The site on this target, an ADP-ribosylation/crystallin J1 protein from Deinococcus, poses a mixed chemical problem. Exposed aromatic and aliphatic side chains lie among arginines and acidic residues, so a binder has to cover nonpolar surface without stranding the charges beside it. All structures and outcomes here are model predictions, with no experimental check.

Target sequence: MTRDDRWLDTLFPKDTERTAPWPPVGETVTLYRPVGEQELTLIADTDFRAFPPRLPDQPIFYPVLNFPYAEEIARDWNARHNTPPVGYVTAFEVDARVATGYAIQIVGREDRHQELWVPAEELGAFNAAIRGPIRVLAHHVGEQYEGHIDPDTHLPEPLRRTPQ

Starting design, a 79-residue minibinder with three helices: SREKAQKVKIKFVQEIQKELQEEGGFTDIELIFALEENFENLLKSDDTKDFNEEEIEDLKELNTIAIQEAEKRMEPFDQ

The predicted pose of the binder on its target:
């Protein structure tokens, strides 16, 4: 028998865009991004200066405005679904003129679940607007994680930096 | 029947969504957790007390399908 999925449409209607105005900001805006270990490795390969390009089927890059939201994703999504099962919360500063060119999208509670939608083709210019290094502020491991992560730097052992 | 299980499943998800919305809104992650955490309570509730084994299995399948739909909305954060 053909599966009838129309009941899902009742539960998951088409999204209506919800946005918020930017508050007054300084010269830079602090943004966050939860990442898995593969993406963190690619970030480290840039000396923590850039996020990697999107995959062909990923048209949007999602930085978020709220640290607790980034932590929810790292803990409750990346650590459960990524391989290896771990999430990292990154933080970075972006030139405010570039960041505020994107609308603040509300994807949950108005003041807690805010993100930007950066088209994949604009990620190069977005990376160029990052000021200073991308930092790692937290990590969350899933049940099957077998690596070692430095509790002070939040970096997994393969990514420990060698002094020059 | 499967239609009976669908009605109960829709009610279950809508009640969870309503409760979360009353708290000011919810993310897909919050919905996934709520569906997972409250499913056993549904199975013990008055809404399902007269379900036979086939209807219980239908309800479990429908719960999995709803969770999978919410999980698809999180896939853009991977990578």
């Amino acid at each position: 028998m053909t599966r009838d999925d129309r009941w899902l449409d009742t539960l998951f209607p088409k999204d209506t865009e919800r946005t918020a105005p930017w508050p007054p900001v300084g010269e830079t805006v602090t943004l966050y991004r939860p990442v898995g270990e593969q993406e963190l490795t690619l970030i480290a390969d840039t000396d923590f200066r850039a996020f990697p390009p999107r995959l062909p089927d990923q048209p949007i890059f999602y930085p978020v405005l709220n640290f607790p939201y980034a932590e929810e994703i790292a803990r409750d999504w990346n650590a459960r679904h990524n391989t290896p099962p771990v999430g990292y919360v990154t933080a970075f500063e972006v030139d405010a003129r570039v960041a505020t060119g994107y609308a603040i999208q509300i994807v949950g509670r108005e003041d807690r679940h805010q993100e930007l939608w950066v088209p994949a083709e604009e990620l190069g210019a977005f990376n160029a607007a990052i000021r200073g290094p991308i930092r790692v502020l937290a990590h969350h491991v899933g049940e099957q994680y077998e690596g070692h992560i430095d509790p002070d730097t939040h970096l997994p052992e393969p990514l420990r930096r060698t002094p020059q | 029947s499967r239609e009976k299980a669908q009605k109960v499943k829709i009610k279950f998800v809508q009640e969870i969504q309503k409760e979360l919305q009353e708290e000011g809104g919810f993310t897909d992650i919050e919905l996934i957790f709520a569906l997972e955490e409250n499913f056993e309570n549904l199975l013990k509730s008055d809404d399902t007390k007269d379900f036979n084994e086939e209807e219980i299995e239908d309800l479990k399948e429908l719960n999995t399908i709803a969770i999978q739909e919410a999980e698809k909305r999180m896939e853009p954060f991977d990578q």

Each mutant is compared with the baseline, the best design up to that point. Mutations always refer to the binder.

E36W scores far below the baseline. In helix 2, E36 forms a salt bridge with the target's R80, and with tryptophan there the model finds no reliable binding arrangement. The lost charge pairing, the bulk of the indole or both may be responsible.

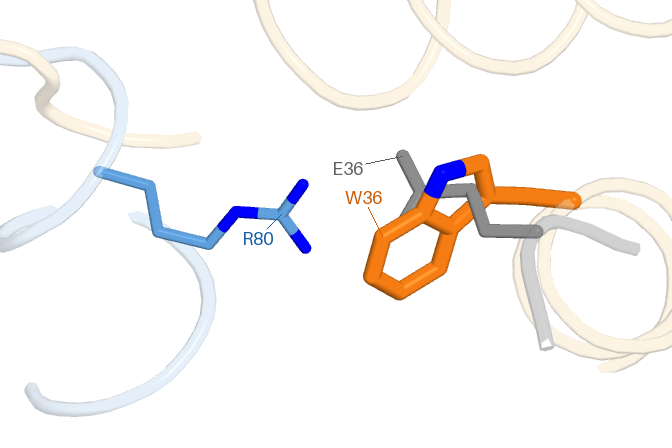
E36W overlaid on the baseline pose near the target's R80, with the old side chain gray, the new one orange and target residues blue. These views use one predicted model apiece and draw its polar contacts as dashes; a bond that most other predictions lack is treated as absent in the text.

I65A is favored by the calculation and becomes the baseline. The isoleucine in helix 3 rests against the target's W7 and L8, which alanine only grazes, while the binder's distant Q79 gains a hydrogen bond to the target's R54. A smaller side chain may let the helices settle more comfortably, though the contacts do not establish this.

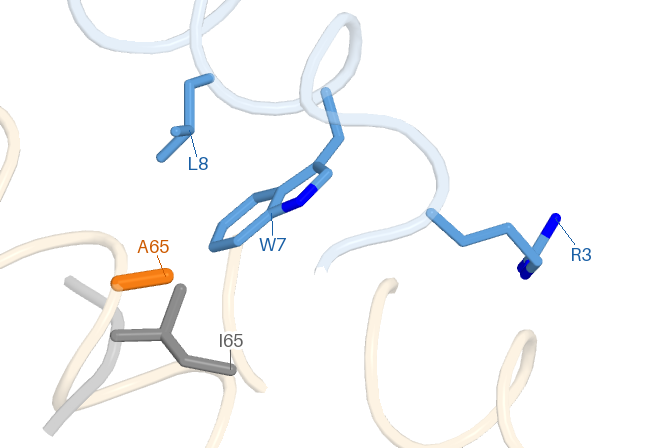
I65A with the target's R3, W7 and L8.

F26Y scores level with the baseline and is not kept. Either ring, in the loop after helix 1, just brushes the target's V107, G108 and R109. The neighboring binder residue G25 gains a backbone hydrogen bond to R109, with no evident benefit.

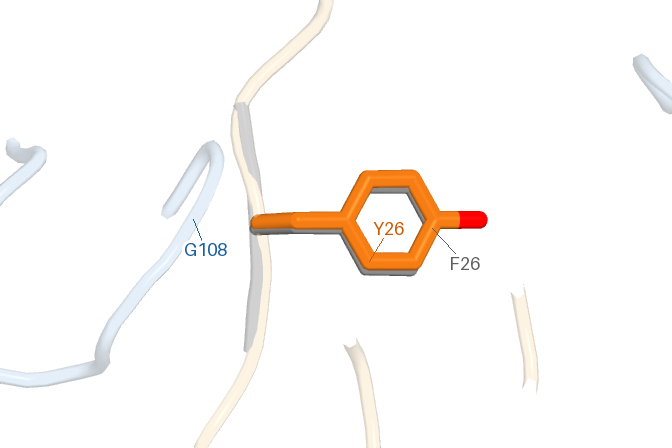
F26Y beside the target's G108.

Q6F, A65N and R73A together make no appreciable difference, and the baseline stands. The old side chains touch the target's W7, L8 and F12, but none of the replacements holds a steady contact. The binder's K9 and L62 also leave W7, and its Q17 loses a hydrogen bond to the target's L11 backbone. New contacts from the binder's E75 and Q79 to the target's Q58 and L55 may compensate.

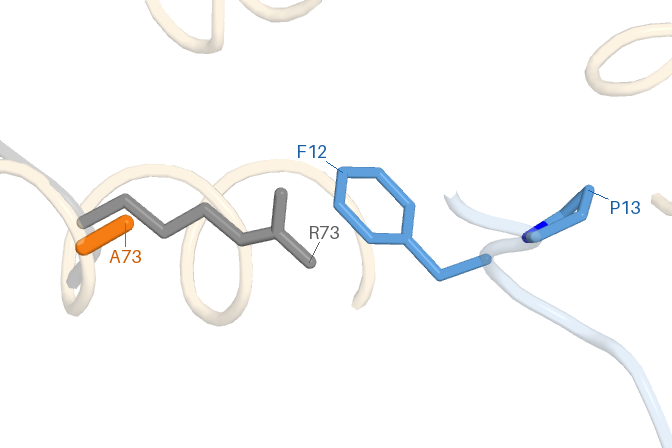
R73A with the target's F12 and P13.

F26M, F77M and D78P in combination are strongly disfavored. No dependable complex is predicted. In the baseline, F77 at the end of helix 3 sits against the target's P34, Y62, V64 and I73, and D78 hydrogen-bonds to the target's W77 and N82. Methionine lacks the flat ring, and proline cannot make aspartate's side-chain bonds. Since the ring at 26 goes too, the blame cannot be apportioned.

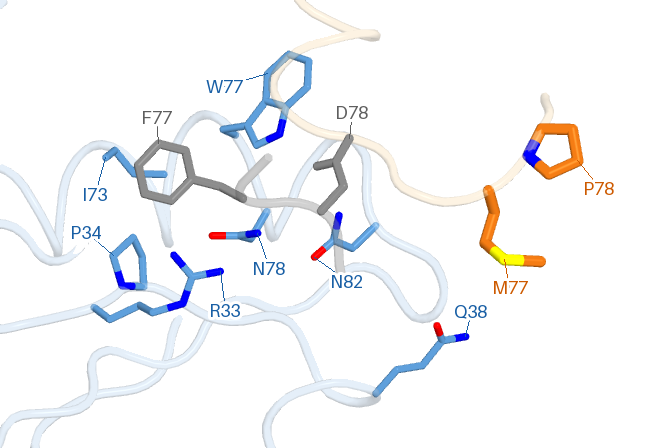
F77M and D78P overlaid on the baseline pose, among target residues including P34, I73, W77 and N82.

E30D scores about the same as the baseline and is set aside. E30, in helix 2, pairs with the target's R109 but also lies near the like charge of its E72. The shorter aspartate does neither and only skims the target's H113, so losing an attraction and a repulsion may cancel out.

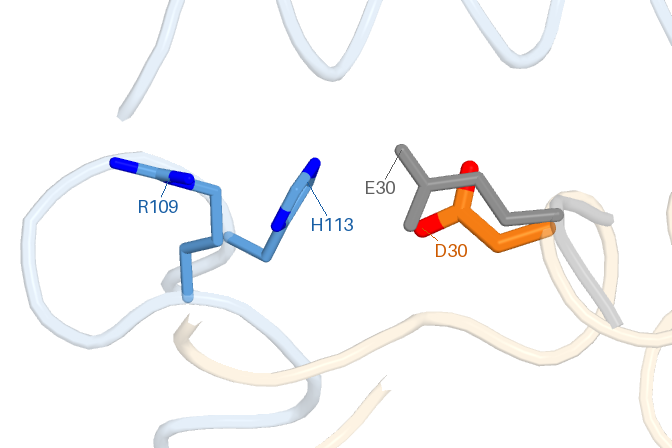
E30D with the target's R109 and H113.

For T27S the calculation shows no real preference, so threonine stays. Serine keeps this loop position against the target's H113 and adds a hydrogen bond to its E72, which the binder's I29 now also touches. An exposed hydrogen bond competes with water, which may be why it earns so little.

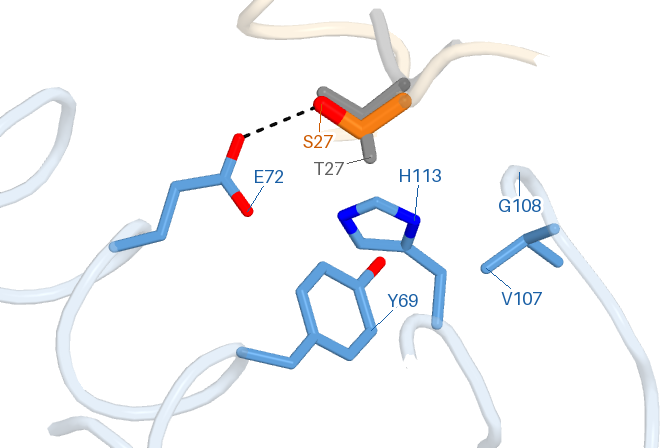
T27S with target residues including Y69, E72 and H113.

M74F is disfavored. Both side chains lie against the target's I73 and W77 from helix 3, but the mutant loses a backbone hydrogen bond to W77. Elsewhere, the binder's Q14, P76 and F77 lose contacts with the target's L11, R54 and P34, respectively, although its T27 reaches the target's Y69. The rigid ring probably fits less easily than flexible methionine and shifts its neighbors.

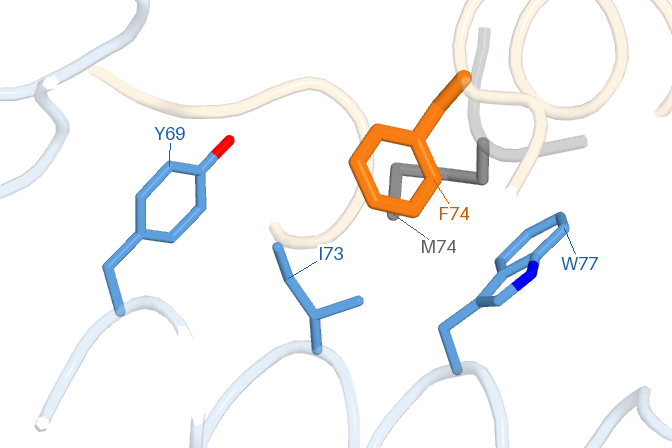
M74F with the target's Y69, I73 and W77.

F77L scores below the baseline. Leucine keeps the contact with the target's Y62 but gives up P34, V64, I73 and a backbone hydrogen bond to N78. The binder's M74 also loses the target's I73, and a new salt bridge from binder E23 to target R109 does not make up the difference. Hydrophobicity alone seems insufficient in a hollow that suits the larger, flat ring.

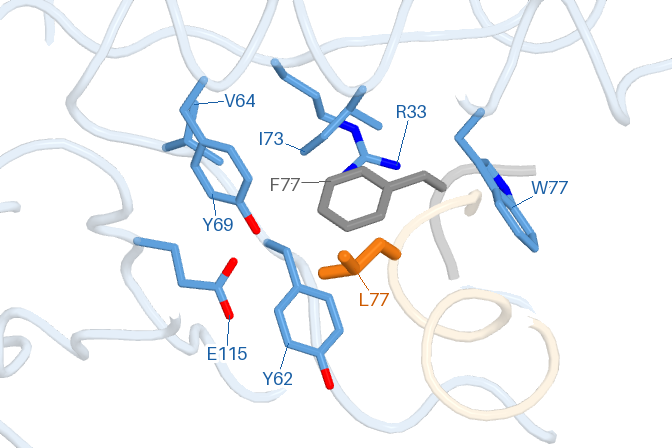
F77L among target residues including Y62, V64, I73 and W77.

The mutant carrying E23Y, E30Y and E69D falls far below the baseline. The model cannot place it on the target with confidence. The tyrosines remove two acids near the target's R109, including its salt-bridge partner E30, while E69D shortens a helix 3 side chain that lies along the target's L8 and F12. Drawing a carboxylate closer to that nonpolar patch could be costly, but no mutation is isolated here.

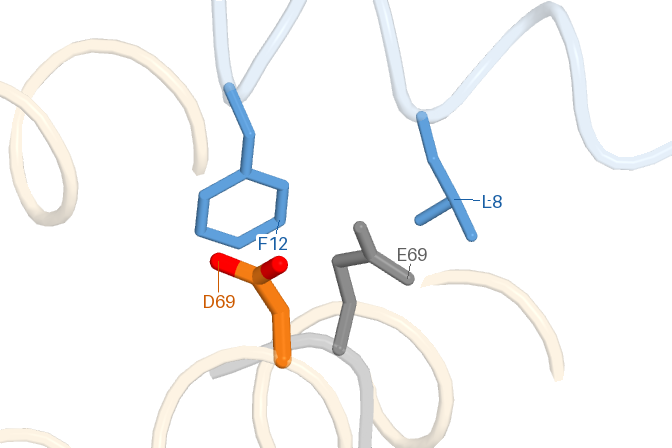
E69D overlaid on the baseline pose beside the target's L8 and F12.

T27S, P76A and Q79F together score above the baseline, and all three are carried forward. At the C-terminus, Q79 touches the target's E39 and hydrogen-bonds to R54 and the P53 backbone. Phenylalanine trades those bonds for broad packing against E39, L42, P52, R54 and L55. A76 keeps proline's contact with the target's Y62 and its backbone bond to R33, but not the one to R54. S27 again bonds to the target's E72, and the binder's R73 gains the target's Y62 and Y69. Since T27S is neutral alone, the C-terminal mutations are the likelier source of the gain.

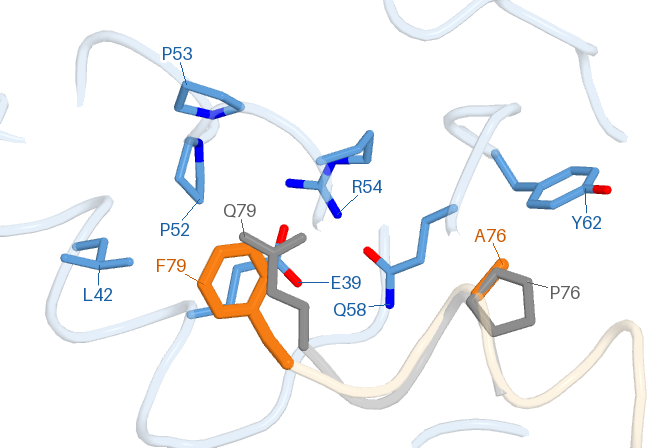
Q79F and P76A with target residues including E39, L42, P52, R54 and Y62.

F26Q is heavily disfavored by the calculation. Like phenylalanine, glutamine makes only glancing contact with the target's V107, G108 and R109, so the local interface does not explain the drop. Farther away, the binder's R73, M74 and E75 lose interactions with the target's Y62, W77 and Q58, respectively, though E75 gains W77 and binder E23 pairs with target R109. An aromatic ring at 26 may support the binder's own loop and helix packing.

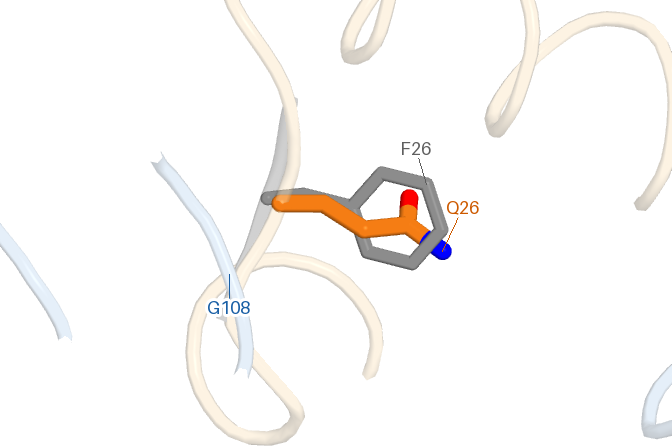
F26Q beside the target's G108.

The combination of F26Y, R73P and E75K is favored and becomes the baseline. Y26 remains at the fringe of the interface. Proline gives up all of R73's contacts, with the target's Y62, Y69 and E115, while K75 exchanges a backbone hydrogen bond to the target's Q58 for packing on its W77. The backbone bond to the target's R33 passes from the binder's A76 to its F77, and A76 bonds to the target's R54. With F26Y neutral on its own earlier, a reshaped end of helix 3 is a plausible cause, but the two mutations there cannot be separated.

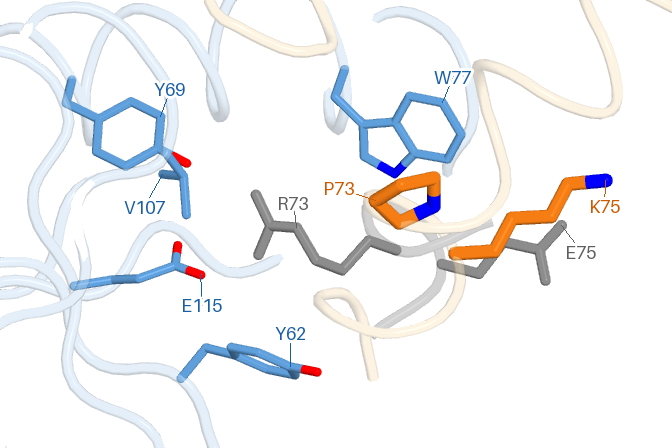
R73P and E75K with target residues including Y62, Y69, W77 and E115.

A76L scores on a par with the baseline and is not adopted. Both residues hydrogen-bond to the target's R54 through the backbone, and the larger side chain finds no additional partner.

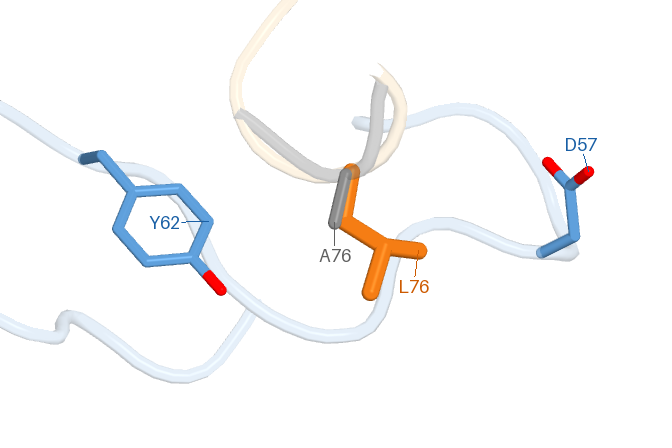
A76L near the target's D57 and Y62.

Q17K, D50G and F79Q together score below the baseline. K17, in helix 1, preserves the hydrogen bond to the target's L11 backbone, and loop position 50 has no lasting target contact either way. Q79 keeps the target's E39 and L55 but loses Q38, L42 and P52, and the backbone bonds around binder positions 74 to 77 rearrange. Losing the terminal ring is the most visible explanation, although the other mutations could contribute.

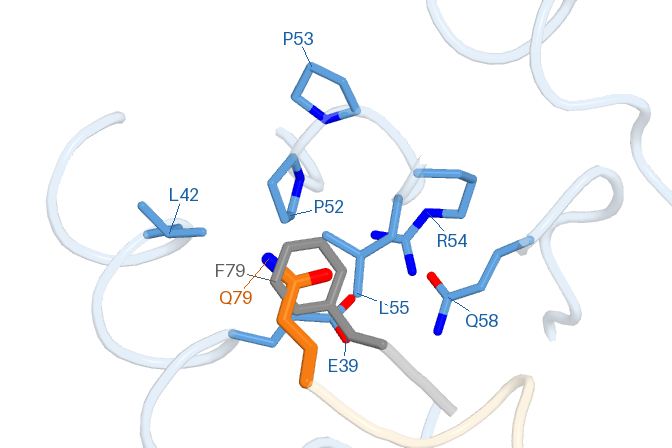
F79Q with target residues including E39, L42, P52 and L55.

The best design overall carries F26Y, T27S, I65A, R73P, E75K, P76A and Q79F. It scores far above the starting design, and its interface is predicted with confidence.

Final sequence: SREKAQKVKIKFVQEIQKELQEEGGYSDIELIFALEENFENLLKSDDTKDFNEEEIEDLKELNTAAIQEAEKPMKAFDF

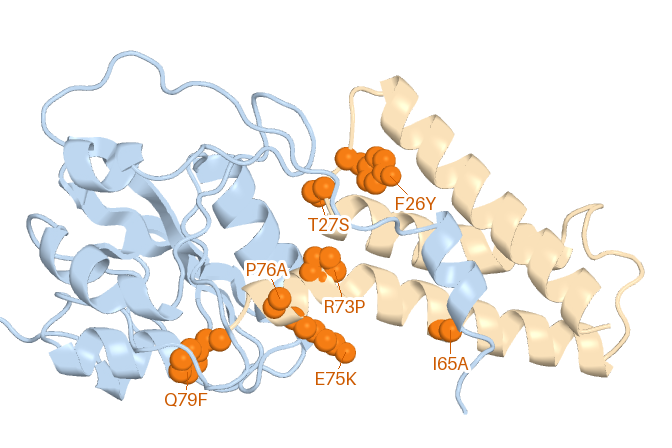
The final complex, with the target pale blue, the binder pale orange and side chains that differ from the start shown as orange spheres.

The predictions favor a binder that holds this target through its C-terminal stretch. That means F77 against the target's P34, Y62, V64 and I73, flexible M74 against its I73 and W77, and probably an aromatic at 79 over its L42, P52 and L55. Binder D78 supplies hydrogen bonds to the target's W77, N78 and N82, though it is never changed alone. Helices 1 and 3 cover the target's W7, L8, L11 and F12, where alanine at 65 is preferred to isoleucine. Helix 2 does best keeping the acid at 36 opposite the target's R80, and position 26 appears to need an aromatic despite its slight contact. Conservative changes at 27 and 30, and leucine at 76, are tolerated. The calculation argues against tryptophan at 36, phenylalanine at 74, leucine at 77 and glutamine at 26.